# Side-chain replacements in a nanobody against FliS

The target was the flagellar export chaperone FliS from Vagococcus: MGYQKGVNAYKNSQILTASPKKIIDLLLEGAVKQIKLAQLALDQDNFEAVNIHLIKAQDIILELKLSVDTTVEGDIPNQLIEMYEFMFSRLVTANMEKDLELMELVIQMLEEFRETWQQL

The starting nanobody, numbered sequentially rather than by an antibody scheme, was: QLQLVESGGGLVQAGGSMRLSCAASGFSDIFTIGWHRQAPGKQRELVAKILAGFTRYDDSVKGRFTISRDNTKNTVYLQMNSLKVEDTAVYYCAAVVPEPTPLERYWGQGTQVTVSS

The two are predicted to dock like this:
């Protein structure tokens, strides 16, 4: 109930203290932090913690994907969804294979998108 | 195999317009695509890019330059209006791809743009 469609950051900004742009920025930041924690956990052979942190990152990416306003015309909504689905897929594979480079790939993609997002 | 080919550069008078093209071949999954430029004696700097349909411009070209992409081709364009002598540079097409990991950036050979006063 509390997670259904209530995490459309663009629409929720009129009700929340943070702007829609700021909420998306915080989600992007949070996803990066969870993946970095997974990398640290993997360096310590703590596979349980790797799984926990990567699942949290995947949940954040799903929230970002679900926040996309599909009623907006043009290619942007679909391109965003595809980008988030790609990131999600890479994190699933990274967890299964314990692949630090796939974790790093998703971090770099999130950081590049966050930079672009901040300037909009 | 993976190739970025710029075209459209040349000499133009200040206040004029020019359109650059970049054809991307061999790429299957481009994360960002755009333009950088390098003026003589300067570092290469971002001009404009497209990421997931969003466009971003350097402040120095905002309102004068427009980046666009042909949805039927892997071709990106830079429409440059109200050109200034300061826009004189070699313009490079750049593509960032998600594989191999980590992200890899590919560059074209560049096209010279010269703005005369």
């Amino acid at each position: 109930m509390g997670y259904q469609k209530g995490v459309n950051a663009y629409k929720n900004s009129q009700i929340l203290t943070a702007s829609p742009k700021k909420i998306i920025d915080l989600l992007l930041e949070g996803a990066v932090k969870q993946i970095k924690l997974a990398q640290l956990a993997l360096d310590q052979d703590n596979f349980e913690a790797v799984n926990i942190h990567l699942i949290k990152a995947q949940d954040i990416i799903l929230e970002l994907k679900l926040s996309v306003d599909t009623t907006v015309e043009g290619d942007i909504p679909n391109q965003l969804i595809e980008m988030y689905e790609f990131m999600f897929s890479r994190l699933v594979t990274a967890n299964m294979e314990k692949d630090l480079e796939l974790m790093e790939l998703v971090i770099q993609m999130l950081e590049e998108f966050r930079e672009t997002w901040q300037q909009l | 195999q993976l190739q970025l080919v710029e075209s459209g550069g040349g000499l133009v008078q200040a206040g004029g317009s020019m359109r650059l093209s970049c054809a991307a071949s061999g790429f299957s999954d481009i994360f960002t695509i755009g333009w950088h430029r390098q003026a003589p004696g300067k570092q290469r700097e971002l001009v404009a890019k497209i990421l997931a349909g969003f466009t971003r411009y350097d402040d120095s070209v905002k309102g004068r330059f427009t980046i666009s992409r042909d949805n039927t081709k892997n071709t990106v364009y830079l429409q440059m209006n109200s050109l200034k002598v300061e826009d004189t540079a070699v313009y490079y097409c750049a593509a960032v791809v998600p594989e191999p990991t980590p992200l890899e950036r590919y560059w074209g050979q560049g096209t010279q743009v010269t703005v005369s006063s």

All structures and binding outcomes here were computed, and none was checked by experiment.

1. The first design changed Phe31 to Asn in CDR1 of the starting nanobody, the initial parent sequence. That nanobody could not be placed reliably on FliS, so Phe31 had no assignable contacts. Predicted binding was weaker. The variant's placement was also uncertain, leaving no structural explanation, and Phe31 stayed.

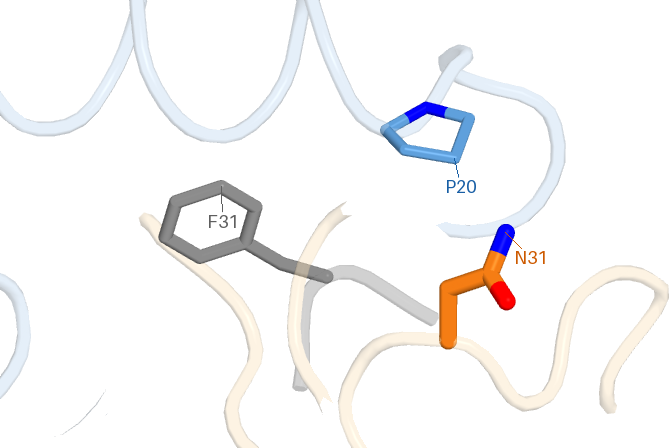
Phe31 to Asn near target Pro20, with the old binder laid onto the new pose, the old side chain in gray, the new one in orange and the target's residues in blue. Only one of the repeated predictions is pictured each time, with dashes for its possible hydrogen bonds; the description keeps to bonds found in a majority of the models.

2. The same position, with its partners still unknown, was next changed from Phe31 to Ser. This design came out behind the parent sequence in the prediction. It gave no dependable binding mode either, although losses with two small polar residues suggested that bulk or hydrophobicity mattered here.

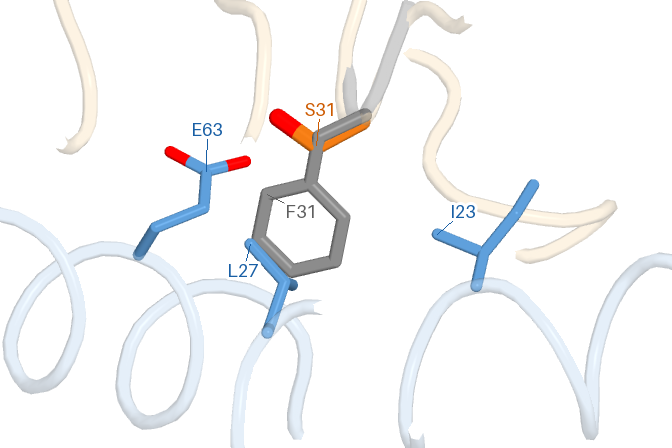
Phe31 to Ser, with the old binder laid onto the new pose, near target Ile23, Leu27 and Glu63.

3. Two CDR2 replacements came together, Gly53 to Phe and Arg56 to Met, at positions whose contacts were likewise undefined. The pair was predicted to weaken binding and was dropped. One added bulk and the other removed a positive charge, but the complex remained uncertain and the loss could not be assigned to either.

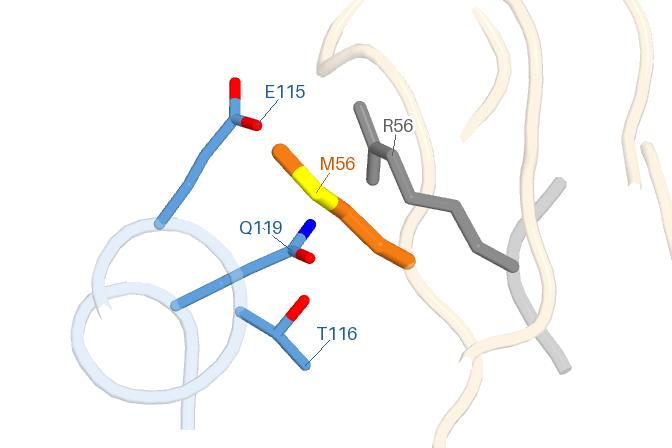
Arg56 to Met, shown with target Glu115, Thr116 and Gln119.

4. In CDR3, Pro102 to Lys replaced a proline that had no assignable partners. Predicted binding was stronger, and this design became the parent sequence. The nanobody now took up a credible position, in which Lys102 only grazed target Leu105 and Gln108. So little contact hardly explained the gain; removing proline's backbone constraint may have let the loop settle against the helix.

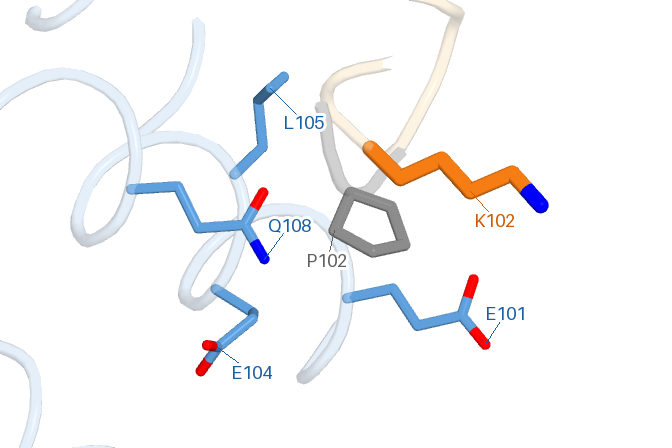
Pro102 to Lys beside target Glu101, Glu104, Leu105 and Gln108.

5. Gly53 to Met altered a CDR2 residue whose backbone was hydrogen-bonded to target Gln79. The result was a large predicted loss, and Gly53 was retained. With methionine, the nanobody no longer had a well-defined position on FliS. The loop probably needed either the backbone angles that glycine allows or the close approach possible without a side chain.

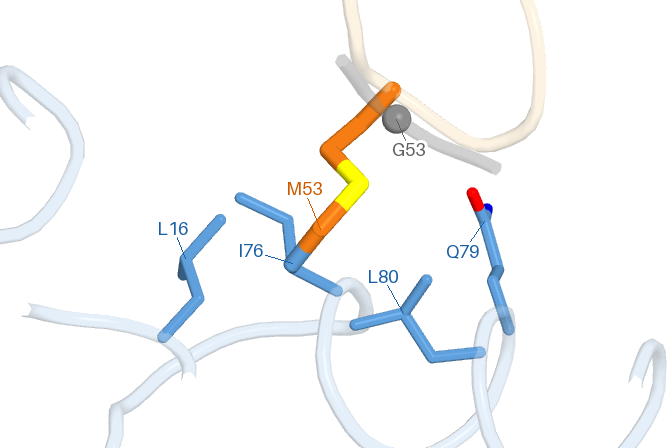
Gly53 to Met among target Leu16, Ile76, Gln79 and Leu80.

6. Next along CDR2 came Phe54 to Leu. The ring had lain against a hydrophobic patch formed by target Ile76, Leu80, Phe113, Trp117 and Leu120. The replacement was predicted to strengthen binding greatly and was carried forward. Leu54 kept contact with target Ile76, Phe113 and Leu120, while binder Ala52 now reached target Leu80. The smaller, still nonpolar side chain apparently let the loop seat better.

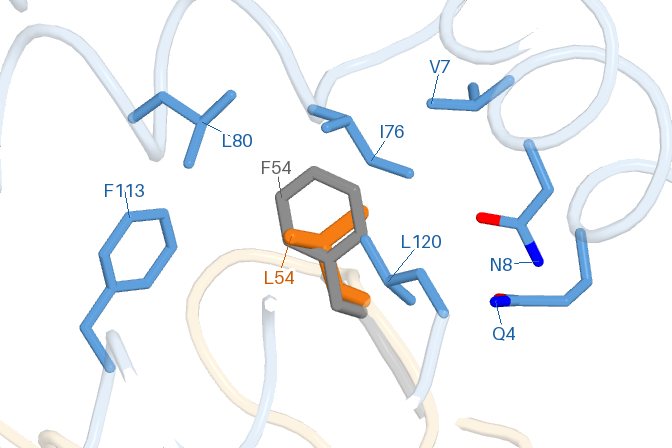
Phe54 to Leu, with surrounding target residues including Ile76, Leu80, Phe113 and Leu120.

7. Leu54 to Asp replaced the side chain now resting on target Ile76, Phe113 and Leu120. Predicted binding was far weaker than for the parent sequence, which kept its leucine. No reliable complex emerged for the variant. Aspartate is not much smaller than leucine, so the likely cost was stripping water from a charged group to bring it against a nonpolar surface.

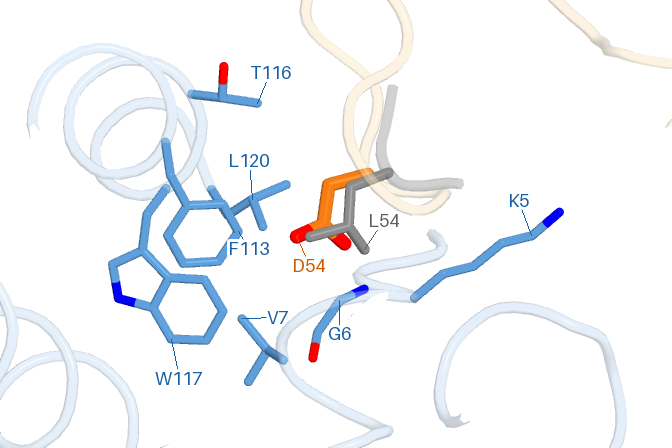
Leu54 to Asp, with nearby target residues including Phe113, Thr116, Trp117 and Leu120.

8. Ala52 to Leu enlarged a CDR2 side chain that touched target Gln79 and Leu80. This was predicted to be damaging, and alanine stayed. Leu52 still met target Gln79 but exchanged Leu80 for Met83, and the backbone of binder Gly53 lost its hydrogen bond to target Gln79. The extra bulk may have pushed this part of the loop off the helix.

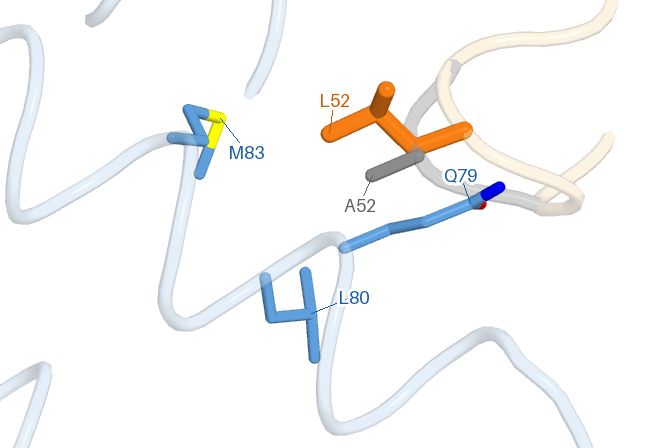
Ala52 to Leu against target Gln79, Leu80 and Met83.

9. Back in CDR3, Pro98 to Arg changed a residue lying against target Phe86 and Leu105. The design came out ahead in the prediction and became the parent sequence. Arg98 formed a salt bridge with target Glu82 and lay along Phe86 and Met109, so its long aliphatic stem and charged tip plausibly suited a nonpolar surface with an acidic edge. Elsewhere, binder Tyr57 gained a backbone hydrogen bond to target Gln119. In exchange, binder Ala52 left target Leu80, binder Gly53 lost its bond to target Gln79, and binder Arg56 lost its salt bridge with target Glu115.

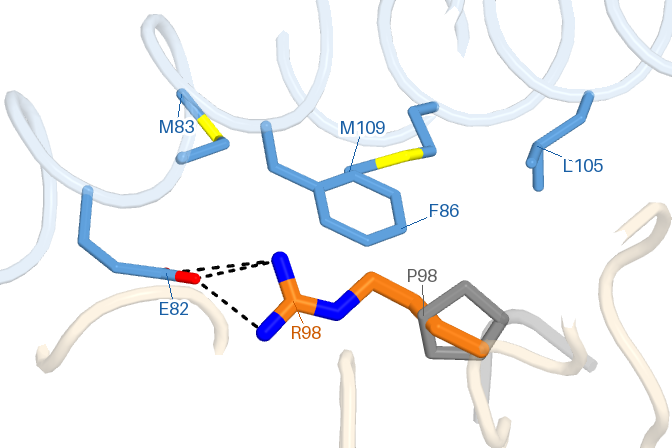
Pro98 to Arg, shown with target Glu82, Met83, Phe86, Leu105 and Met109.

10. With Arg98 in place, Leu54 to Phe put the ring back where leucine touched target Ile76, Phe113 and Leu120. A predicted loss followed, and Leu54 stayed. Phe54 kept those target partners and added Tyr10, Leu80 and Trp117, while binder Arg56 regained its salt bridge with target Glu115. The added contacts did not account for the result; shape may have mattered more than reach.

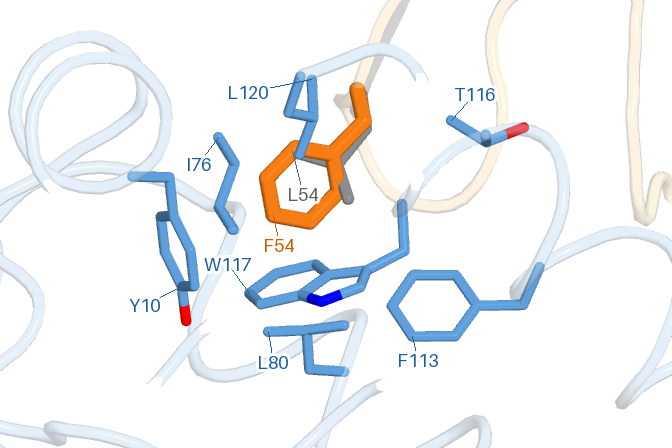
Leu54 to Phe among target Tyr10, Ile76, Leu80, Phe113, Thr116, Trp117 and Leu120.

11. Pro100 to Gly removed a CDR3 proline that only brushed target Arg90, Leu102 and Leu105. It was predicted to weaken binding and was not kept. Gly100 made only marginal contact with target Leu105. Binder Gly53 and Arg56 recovered their bonds to target Gln79 and Glu115, respectively, and binder Thr101 met target Glu101, but binder Tyr57 lost its hydrogen bond to target Gln119. This proline perhaps served to stiffen the loop, which glycine would make costlier to order.

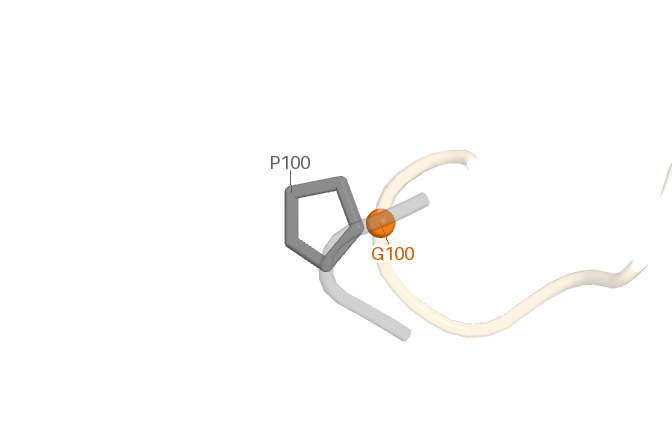
Pro100 to Gly, with no target residue close enough to be drawn.

12. Leu51 to Met changed a CDR2 residue that sat against target Glu112 and Phe113. The design fell behind the parent sequence in the prediction and was set aside. Met51 touched the same residues, so the contacts offered no explanation. A flexible, unbranched chain may have filled the space less snugly.

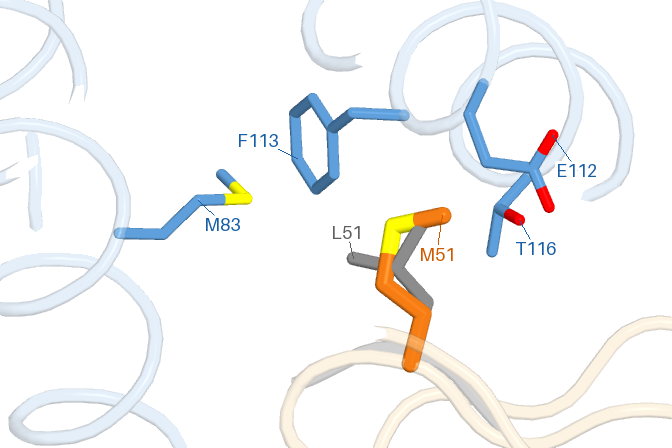
Leu51 to Met beside target Met83, Glu112, Phe113 and Thr116.

13. Ser28 to Thr in CDR1 was combined with Leu51 to Ile. Ser28 had no persistent contact with FliS, whereas Leu51 touched target Glu112 and Phe113. The pair was predicted to be advantageous, and both entered the parent sequence. Thr28 found no lasting partner, and Ile51 kept leucine's. Nearby, binder Lys49 gained a salt bridge with target Glu115, binder Ala52 returned to target Leu80, and the backbone of binder Gly53 again bonded to target Gln79. Isoleucine's branching close to the backbone might have adjusted CDR2, but neither replacement was tested alone.

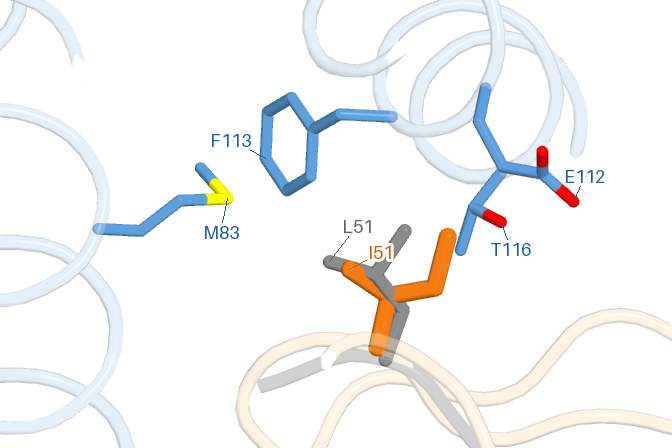
Leu51 to Ile beside target Met83, Glu112, Phe113 and Thr116.

14. Leu54 to Phe was tried in this new background, where leucine reached target Leu16, Ile76, Phe113, Trp117 and Leu120. Predicted binding was weaker, so leucine remained. The ring exchanged target Leu16 for Leu80 and kept the other partners. Leucine had now been favored in three backgrounds, which argued for a local preference in size or shape.

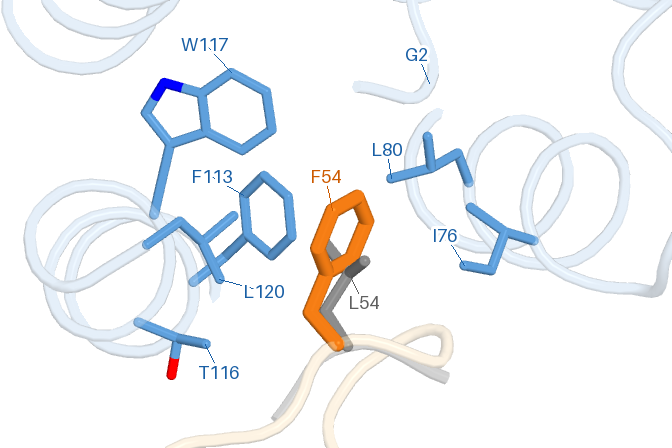
Leu54 to Phe, with target residues including Ile76, Leu80, Phe113, Trp117 and Leu120.

15. Arg98 to Pro restored the starting residue where arginine paired with target Glu82 and lay along Phe86 and Met109. The reversal brought a predicted loss and was not carried forward. Pro98 touched target Phe86 and Leu105 but could not form the salt bridge. Binder Thr101 picked up target Glu101, while binder Thr32 lost target Glu112. The result mirrored design 9 and was consistent with a useful role for arginine's charge and length.

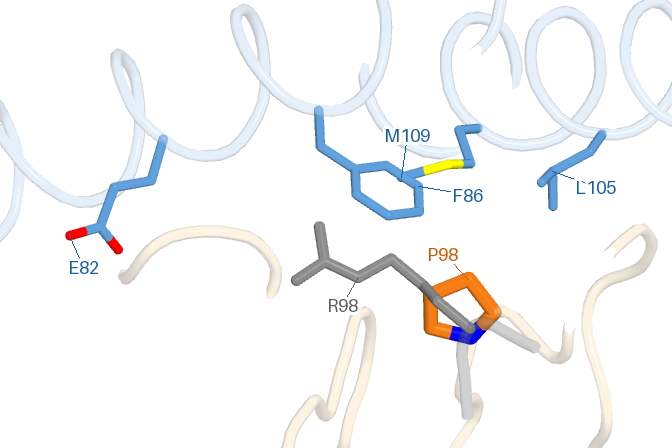
Arg98 to Pro near target Glu82, Phe86, Leu105 and Met109.

16. Leu54 to Phe was paired with Arg56 to Tyr. Leu54 occupied the hydrophobic patch, while Arg56 lay against target Glu115 and Thr116 and hydrogen-bonded to the Glu115 backbone. This design came out far behind in the prediction, and neither replacement was kept. Phe54 made the same contacts as in design 14. Tyr56 touched target Glu115, Thr116 and Gln119 without that hydrogen bond, and binder Ala52 lost target Leu80. Since Phe54 alone had cost less, tyrosine probably added to the damage by removing the bond and a positive charge beside an acidic stretch.

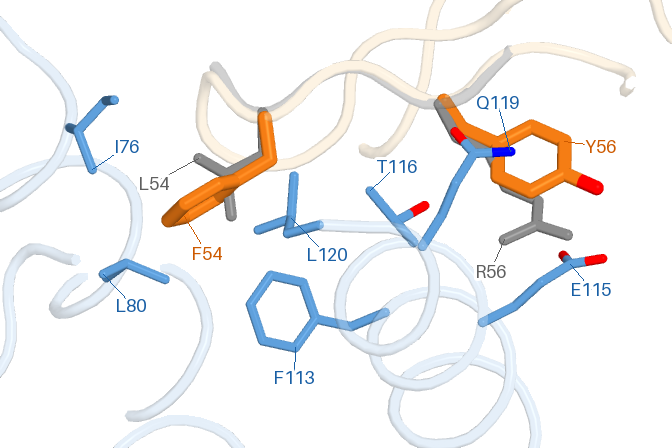
Leu54 to Phe and Arg56 to Tyr, with target Ile76, Leu80, Phe113, Glu115, Thr116, Gln119 and Leu120.

17. Val96 to Ser and Arg98 to Pro were made together in CDR3. Val96 had no consistent contact with FliS, and Arg98 engaged target Glu82, Phe86 and Met109. The pair was predicted to be tolerated, with binding about unchanged, and the parent sequence stood. Ser96 had no regular partner either, Pro98 touched target Phe86 and Leu105, and binder Thr101 lost target Leu102. Because Pro98 alone had been a predicted loss, serine may have compensated through the loop's conformation, although the contacts did not show how.

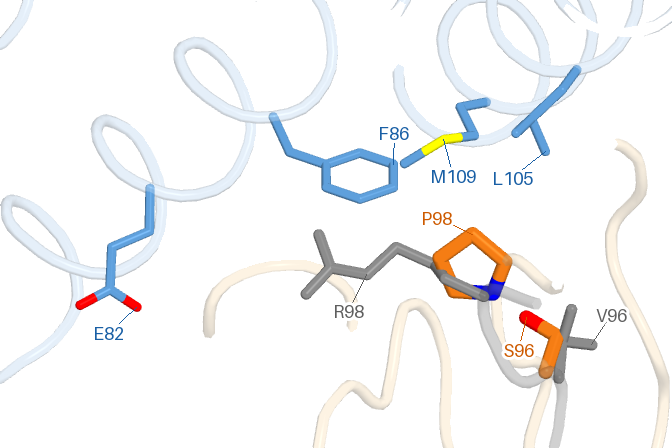
Arg98 to Pro and Val96 to Ser, with target Glu82, Phe86, Leu105 and Met109.

The best overall was design 13, with a confidently modelled interface and far stronger predicted binding than the start. It carried Ser28 to Thr, Leu51 to Ile, Phe54 to Leu, Pro98 to Arg and Pro102 to Lys, giving this sequence: QLQLVESGGGLVQAGGSMRLSCAASGFTDIFTIGWHRQAPGKQRELVAKIIAGLTRYDDSVKGRFTISRDNTKNTVYLQMNSLKVEDTAVYYCAAVVREPTKLERYWGQGTQVTVSS

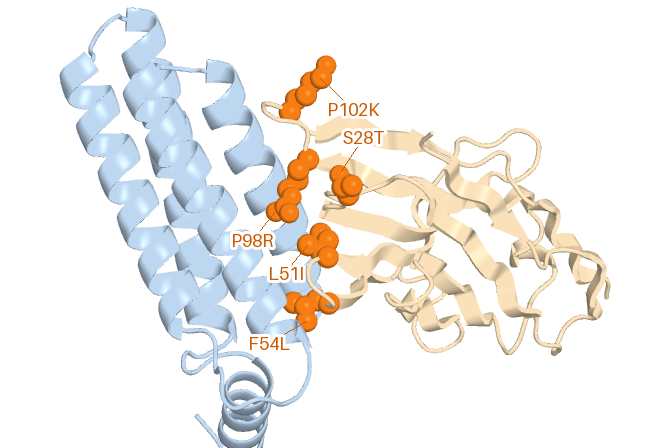
The whole final complex, with FliS in pale blue, the nanobody in pale orange and the side chains that differ from the start as orange spheres.

On this largely helical site, the predictions favored a compact, nonpolar CDR2 with basic residues alongside. Binder position 54 did best as leucine, against target Leu16, Ile76, Phe113, Trp117 and Leu120. Small residues suited the preceding positions, with Ala52 against target Gln79 and Leu80 and the Gly53 backbone bonded to target Gln79. At position 51, branched aliphatic side chains were favored over target Glu112 and Phe113. Binder Lys49 paired with target Glu112 and Glu115, and binder Arg56 bonded to the backbone of the latter.

Outside CDR2, binder Phe31 covered target Met83, Met109 and Glu112, and binder Leu103, which was never varied, covered target Leu105, Gln108 and Met109. The predictions preferred arginine at binder position 98, within reach of target Glu82, although proline was tolerated together with Ser96. They also preferred proline to glycine at 100, but lysine to proline at 102. The binder changes they disfavored were small polar residues at 31, methionine at 51, added bulk at 52 or 53, phenylalanine and especially aspartate at 54, and probably tyrosine at 56.